The target is a DUF448 domain-containing protein from Eubacteriales.

Target sequence: MHIPKRMCIACRQMKQKSELIRIVKSGGNAVLDVSQKLSGRGAYICKSTECIDAAKKRRVLSKHFKTAVSDEIYDAAREMI

Starting nanobody, numbered sequentially along the chain: QVQLVESGGGLVQAGGSLRLSCVVSGSILGKTIMGWYRQAPGKQRELVAAILSEKTFPYVDSVKGRFTISKDNAKKTVYLQMNSLKPEDTADYFCNLQIISPSATIVWGQGTQVTVSS

This is the structural model for those sequences.
Amino acid sequence: MHIPKRMCIACRQMKQKSELIRIVKSGGNAVLDVSQKLSGRGAYICKSTECIDAAKKRRVLSKHFKTAVSDEIYDAAREMI
Amino acid sequence: QVQLVESGGGLVQAGGSLRLSCVVSGSILGKTIMGWYRQAPGKQRELVAAILSEKTFPYVDSVKGRFTISKDNAKKTVYLQMNSLKPEDTADYFCNLQIISPSATIVWGQGTQVTVSS
């Protein structure tokens, strides 16, 4: 069985997409993509408090997307755990 | 089942205003992201504005200062106030709901057409 893997931008480890939360940049804004079906450039973070909190503290989404990313995106991601 | 019904689209002259409404039917549990997307002919659907619970996200640059997203929780309605409309705002406008927990869910409305004539 082959399942697609993506890299978590916080811990840099490859994980199955089902273990990851997707955030997408669309129209210049970053938004949570709960279904992993929204169009746009994606970034992935593990479904874990450790990775989400690290990503928030280090502002990894803002750096990845080269745009301001609201803290509420990280907080919303935490709700998906 | 949760459903979204948009209204308020139409034909308007450049410089005019429209207010789009999106009524949510059904029961919602947990935090949501509600937003407006638009799709012009031959283009990909793009985010215009969104609200996470009570906070707004930054607007896309092309509509900044002209469009305002808001919501009325009692009426379960999200609005897009569009001012100073330009022909390039012509598109189908879609309401979107993402339910973050307990079960990730995405819902789209049917869309409402906005046509801005010069």
């Amino acid at each position: 069985m082959h399942i697609p893997k993506r890299m978590c931008i916080a811990c840099r480890q490859m994980k199955q997409k089902s273990e990851l939360i997707r955030i997408v940049k669309s129209g210049g804004n970053a938004v949570l993509d709960v279904s992993q079906k929204l169009s746009g450039r994606g970034a992935y973070i593990c479904k874990s408090t450790e990775c989400i909190d690290a990503a928030k503290k280090r502002r990894v989404l803002s750096k990845h997307f080269k745009t301001a990313v609201s803290d509420e995106i990280y907080d919303a991601a935490r709700e998906m755990i | 089942q949760v459903q979204l019904v948009e209204s308020g689209g139409g034909l308007v002259q450049a410089g005019g205003s429209l207010r789009l409404s999106c009524v949510v039917s059904g029961s919602i549990l947990g935090k949501t992201i509600m937003g407006w997307y638009r799709q012009a002919p031959g283009k990909q659907r793009e985010l215009v504005a969104a609200i996470l619970s009570e906070k707004t996200f930054p607007y896309v640059d092309s509509v900044k200062g002209r469009f305002t997203i808001s919501k009325d929780n009692a009426k379960k309605t999200v609005y897009l106030q569009m001012n100073s409309l330009k022909p390039e705002d012509t598109a189908d406008y879609f309401c979107n709901l993402q339910i973050i927990s307990p079960s990730a869910t995405i819902v789209w409305g049917q869309g409402t057409q906005v046509t801005v004539s010069s």

All structures and binding effects described here were computed rather than measured.

## Trial 1: P58I

Engineered into the starting design, P58I greatly tightened predicted binding. In CDR2, Pro58 had made a backbone hydrogen bond to the target's Asn29, whereas Ile58 rested against that residue. The pose shifted, bringing framework residues Tyr37 and Gln44 against the target's Leu38 and Ser39, while the binder's Phe57 lost its contacts. Removing proline's rigid ring may have allowed this resettling. The variant became the current lead.

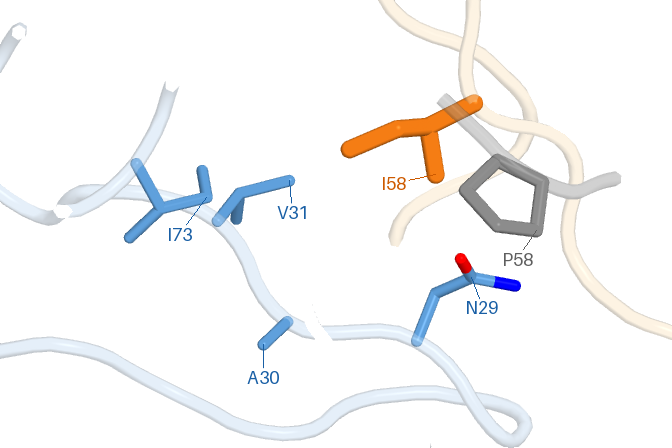
P58I near the target's Asn29, Ala30, Val31 and Ile73, with the old side chain gray, the new one orange and target residues blue. Throughout, dashed lines are the polar contacts of just the one model drawn; the text counts only contacts that most of the models share.

## Trial 2: T56H/S101G

The binder carrying T56H/S101G fell far short of the current lead in predicted binding. His56 in CDR2 kept threonine's hydrogen bond to the target's Glu72, and Gly101 in CDR3 only grazed the target, as serine had. Elsewhere, the binder's Ser53 lost its bond to Glu72, and Ile100 left the target's Leu32. Those indirect losses may have mattered, but neither mutation could be singled out.

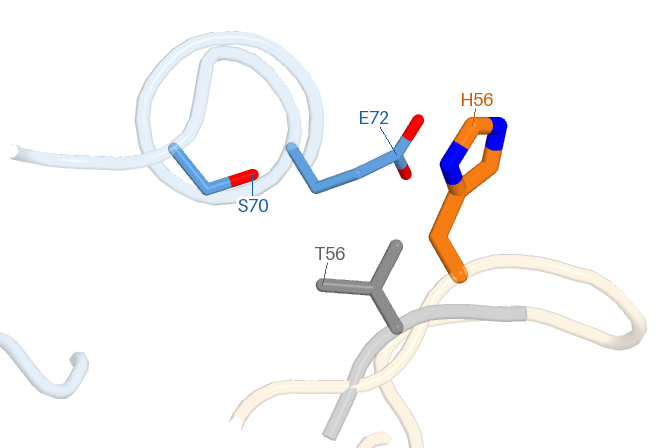
T56H beside the target's Ser70 and Glu72.

## Trial 3: I33N/T56S/S101T

With the current lead as the baseline, I33N/T56S/S101T sharply lowered predicted affinity. No reliable pose emerged. Ile33 in CDR1 had lain against the target's Leu32, a greasy partner probably ill suited to asparagine, though the changes at binder positions 56 and 101 could also have contributed.

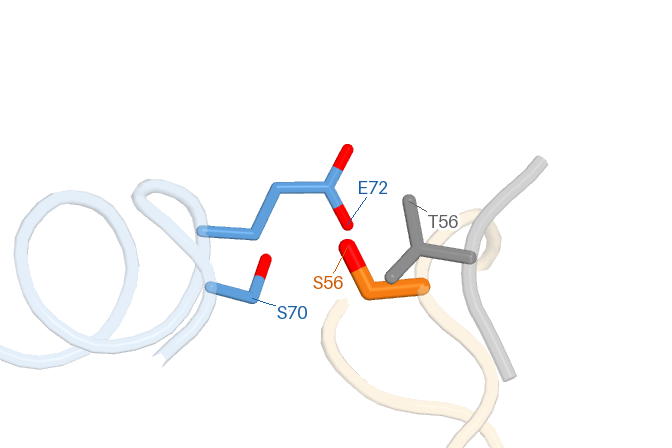
T56S laid onto the earlier pose, near the target's Ser70 and Glu72.

## Trial 4: I100T

The I100T variant was predicted to be a worse binder than the current lead. Ile100 in CDR3 had nestled among the target's Leu32, Ala76, Glu79 and Met80, while threonine merely brushed Val34 and Met80. The smaller, more polar side chain probably filled this largely hydrophobic patch less well.

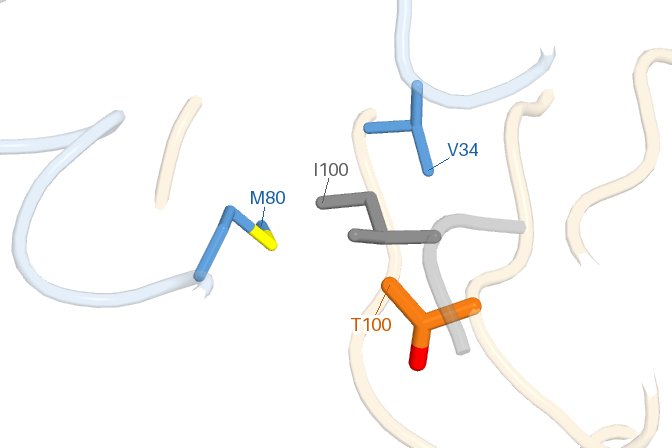
I100T near the target's Val34 and Met80, with the old binder laid onto the new pose.

## Trial 5: A104W

For A104W, the prediction was strongly unfavorable. Ala104 in CDR3 had sat against the target's Val34, and with tryptophan the complex could not be modelled with confidence. A spot that suited a methyl group may have had no room for an indole ring.

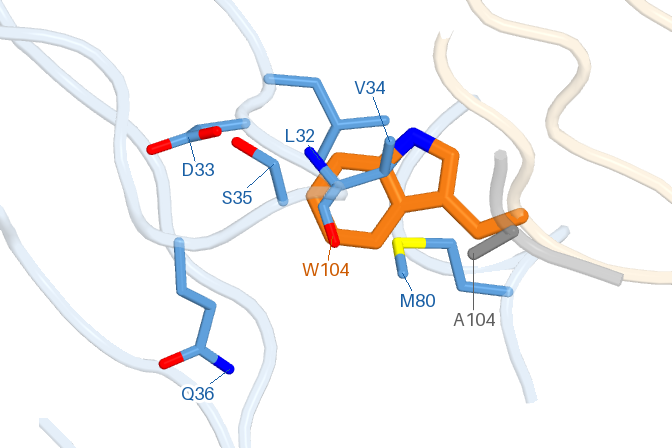
A104W laid onto the earlier pose, near the target's Leu32, Val34, Ser35 and Met80.

## Trial 6: L52I/S53G

Applied to the current lead, L52I/S53G was predicted to be highly detrimental to binding. In CDR2, Leu52 had touched the target's Ile73, but isoleucine met Ala76 instead. Gly53 could not make serine's hydrogen bond to the target's Glu72, and the binder's Thr56 lost its bond there too. The loop's weakened hold on this helix plausibly outweighed a salt bridge gained between the binder's Lys31 and the target's Glu79.

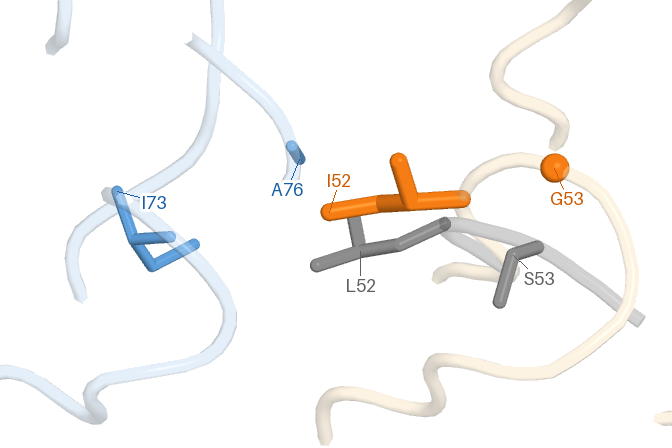
L52I/S53G near the target's Ile73 and Ala76, with the old binder laid onto the new pose.

## Trial 7: T56N

Introduced into the current lead, T56N loosened predicted binding. Asn56 kept threonine's hydrogen bond and close contact with the target's Glu72, and added a bond to Ser70. The contacts did not explain the decline.

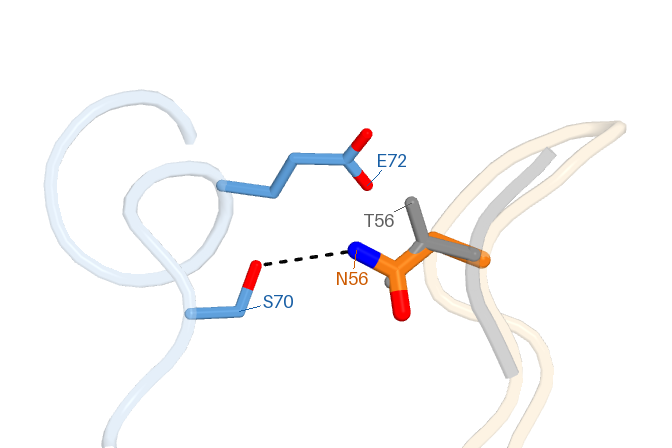
T56N beside the target's Ser70 and Glu72.

## Trial 8: S53G

Carrying S53G alone, the binder badly underperformed the current lead in predicted binding. The hydrogen bond to the target's Glu72 vanished with the hydroxyl. The pose shifted, and the binder's Leu52 slid from the target's Ile73 to Ala76, as Ile52 had in trial 6. Ser53 therefore seemed to anchor CDR2, although glycine's flexibility may also have unsettled the loop.

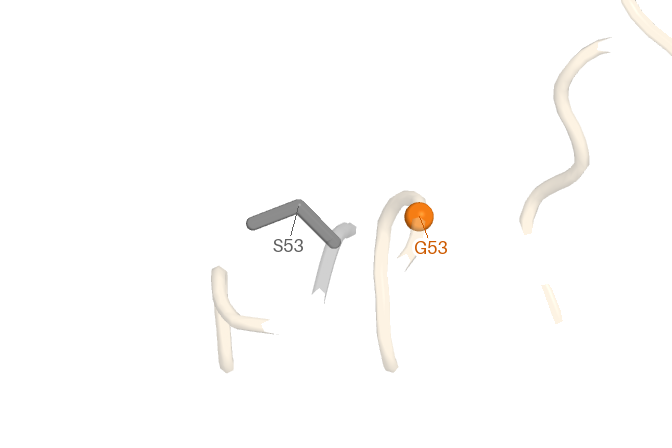
S53G with the old binder laid onto the new pose and no target residue close enough to draw.

## Trial 9: L52G/S53L

Relative to the current lead, L52G/S53L steeply reduced predicted affinity, leaving the pose uncertain. Glycine removed the side chain that had met the target's Ile73, and leucine could not donate serine's hydrogen bond to Glu72. Either loss might have been enough.

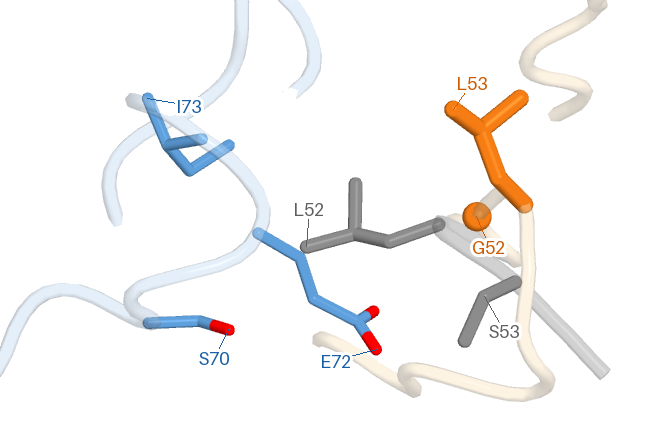
L52G/S53L laid onto the earlier pose, near the target's Ser70, Glu72 and Ile73.

## Trial 10: K31R/Y59I

The K31R/Y59I variant was a better predicted binder than the current lead. In CDR1, Lys31 had simply leaned on the target's Ala76. Arg31 kept that contact and formed salt bridges with Glu72 and Glu79, its broad guanidinium group suiting the acidic helix face. In CDR2, Ile59 lost tyrosine's backbone hydrogen bond to the target's Asn29. The salt bridges were the likelier benefit, but neither mutation was tested alone. Both entered the current lead.

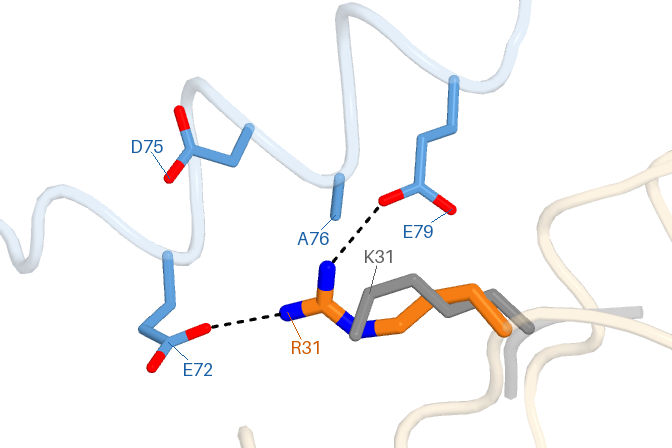
K31R facing the target's Glu72, Asp75, Ala76 and Glu79.

## Trial 11: L52S/I100T/S101N

L52S/I100T/S101N had a very unfavorable effect on modelled binding. Ser52 gave up leucine's contacts with the target's Glu72 and Ile73 for a hydrogen bond to Glu79. Thr100 moved to the target's Val34 and Met80, and Asn101 found no steady partner. The pose shifted and the binder's Arg31 lost its salt bridges, perhaps because the hydrophobic side chains holding it in register were gone.

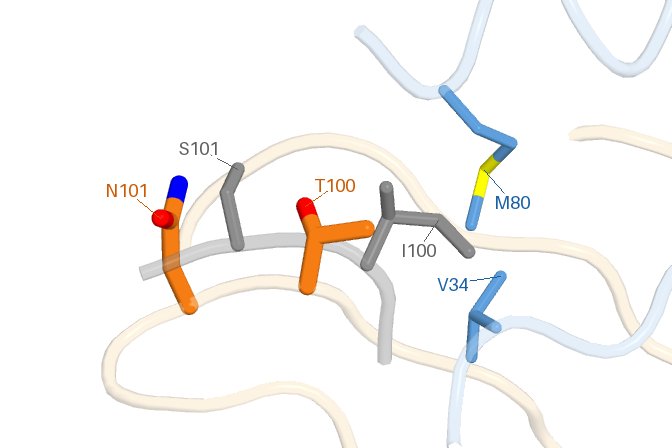
I100T/S101N near the target's Val34 and Met80, with the old binder laid onto the new pose.

## Trial 12: I33K/S53G/I106L

I33K/S53G/I106L was predicted to harm binding severely, and it gave no trustworthy pose. Lys33 introduced a charge where isoleucine had met the target's Leu32, and Leu106 reshaped a CDR3 side chain that had touched the target's Ser35 and Leu38. S53G had already been damaging alone, so little could be concluded about the other two.

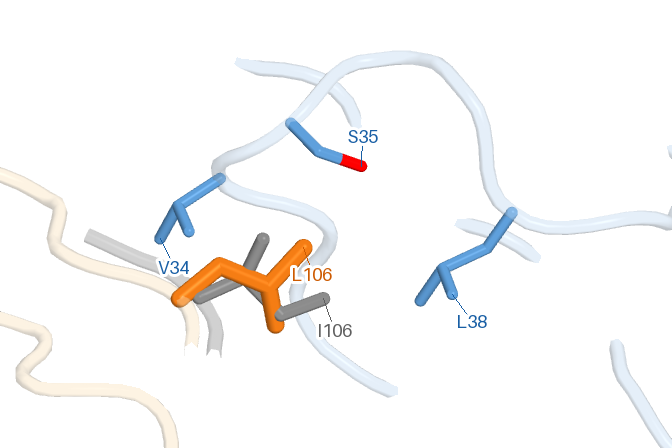
I106L laid onto the earlier pose, near the target's Val34, Ser35 and Leu38.

## Trial 13: L52K

Built into the current lead, L52K greatly weakened predicted binding, with no dependable pose. Leu52 had fitted against the target's Glu72 and Ile73. Lysine might seem a natural partner for the glutamate, but the result suggested that leucine's nonpolar fit mattered more than opposite charge.

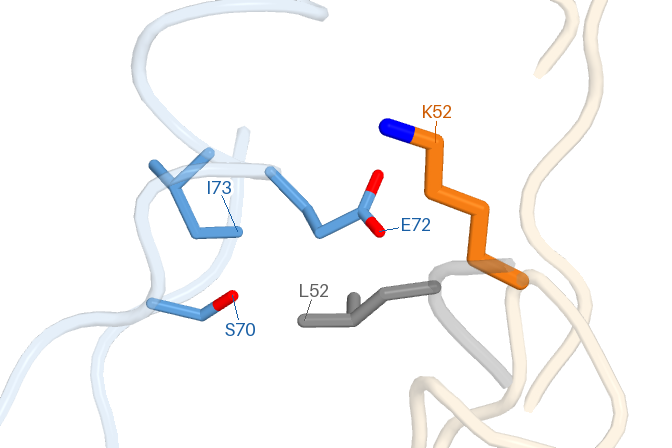
L52K laid onto the earlier pose, near the target's Ser70, Glu72 and Ile73.

## Trial 14: R31K/I33M/I106F

With R31K/I33M/I106F, the binder trailed far behind the current lead in predicted binding. Lys31 stayed against the target's Ala76 and Glu79 but lost arginine's salt bridges. Met33 reached the target's Val31 as well as Leu32, while Phe106 kept Ser35 but lost Leu38. The pose shifted, pulling framework Leu47 off the target's Ser26. The result was consistent with a role for Arg31, without isolating it.

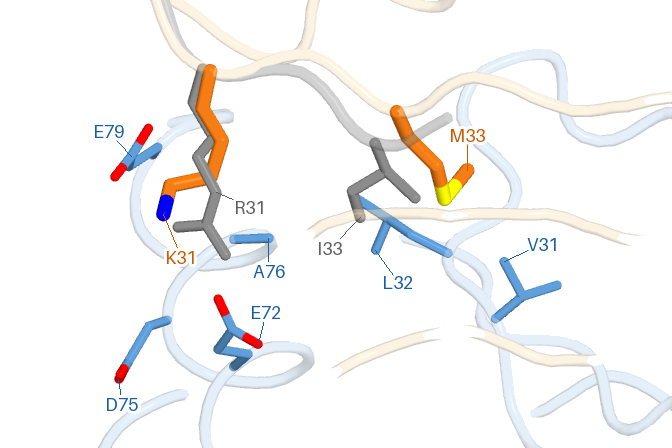
R31K/I33M near the target's Val31, Leu32, Glu72 and Glu79.

## Trial 15: S53N/K55R/I106D

Measured against the current lead's prediction, S53N/K55R/I106D raised expected affinity. Asn53 preserved serine's hydrogen bond to the target's Glu72 and also pressed against that residue. Arg55 in CDR2, like lysine, made no lasting contact. Asp106 traded isoleucine's contact with the target's Leu38 for one with Val34, and hydrogen-bonded to Ser35, a natural partner for a carboxylate. The binder's Ile33 and Ile100 both left the target's Leu32. The new polar fit may have compensated, though the credit could not be divided. All three mutations joined the current lead.

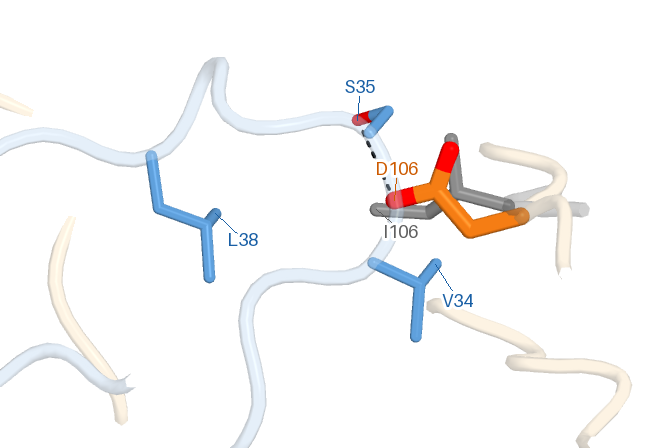
I106D beside the target's Val34, Ser35 and Leu38.

## Trial 16: L52I/N53S/T105I

The L52I/N53S/T105I variant was predicted to bind far worse than the current lead. Ile52 retained leucine's contacts with the target's Glu72 and Ile73, and Ser53 kept the hydrogen bond to Glu72 without asparagine's snug fit. Ile105 in CDR3, like threonine, only skimmed the target's Val34. The binder's Ala104 lost the target's Met80, but Ile100 gained it. These modest changes did not account for so large a drop.

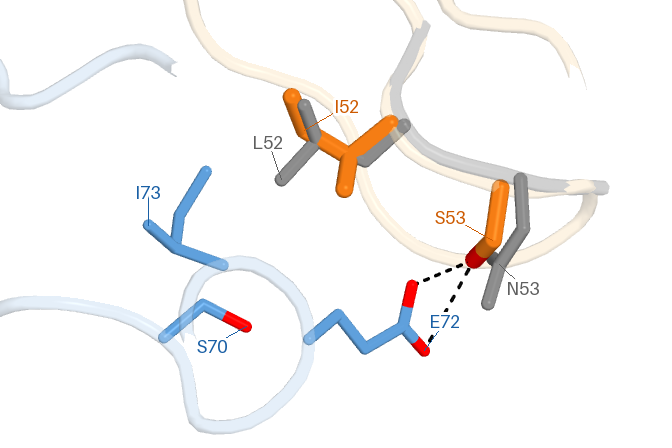
L52I/N53S near the target's Ser70, Glu72 and Ile73.

## The final design and what the target favors

The best design came from trial 15 and carried K31R/S53N/K55R/P58I/Y59I/I106D. It was predicted to bind far better than the starting nanobody, with a confidently modelled interface.

Final sequence: QVQLVESGGGLVQAGGSLRLSCVVSGSILGRTIMGWYRQAPGKQRELVAAILNERTFIIVDSVKGRFTISKDNAKKTVYLQMNSLKPEDTADYFCNLQIISPSATDVWGQGTQVTVSS

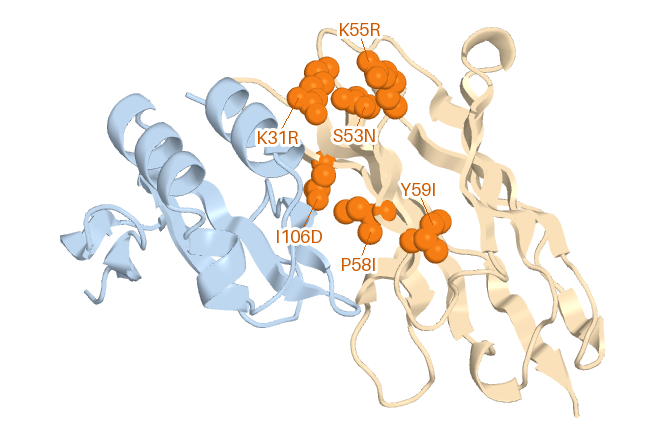
The whole final complex, with the target pale blue, the binder pale orange and side chains that differ from the start as orange spheres.

The predictions favor a binder that meets the target's acidic helix with both polar and hydrophobic side chains. That means arginine at binder position 31 to pair with Glu72 and Glu79, a hydrogen-bond donor such as asparagine at 53 for Glu72, and threonine kept at 56. Alongside them, Leu52 should cover the target's Ile73, and Ile100 its Ala76 and Glu79.

Along the target's strands and loops, the predictions favor Ile58 against Asn29, a small residue at 104 beside Val34 and, more tentatively, Asp106 bonded to Ser35. Framework residues Tyr37, Gln44, Leu47 and Trp108 extend the interface around the target's Ser26, Leu38 and Ser39.

The changes to avoid are glycine at 53, lysine at 52, asparagine at 56, threonine at 100 and tryptophan at 104, each of which lowered predicted binding on its own. Every variant that replaced Leu52 or Ile33 also fared much worse, though mostly in combination with other mutations.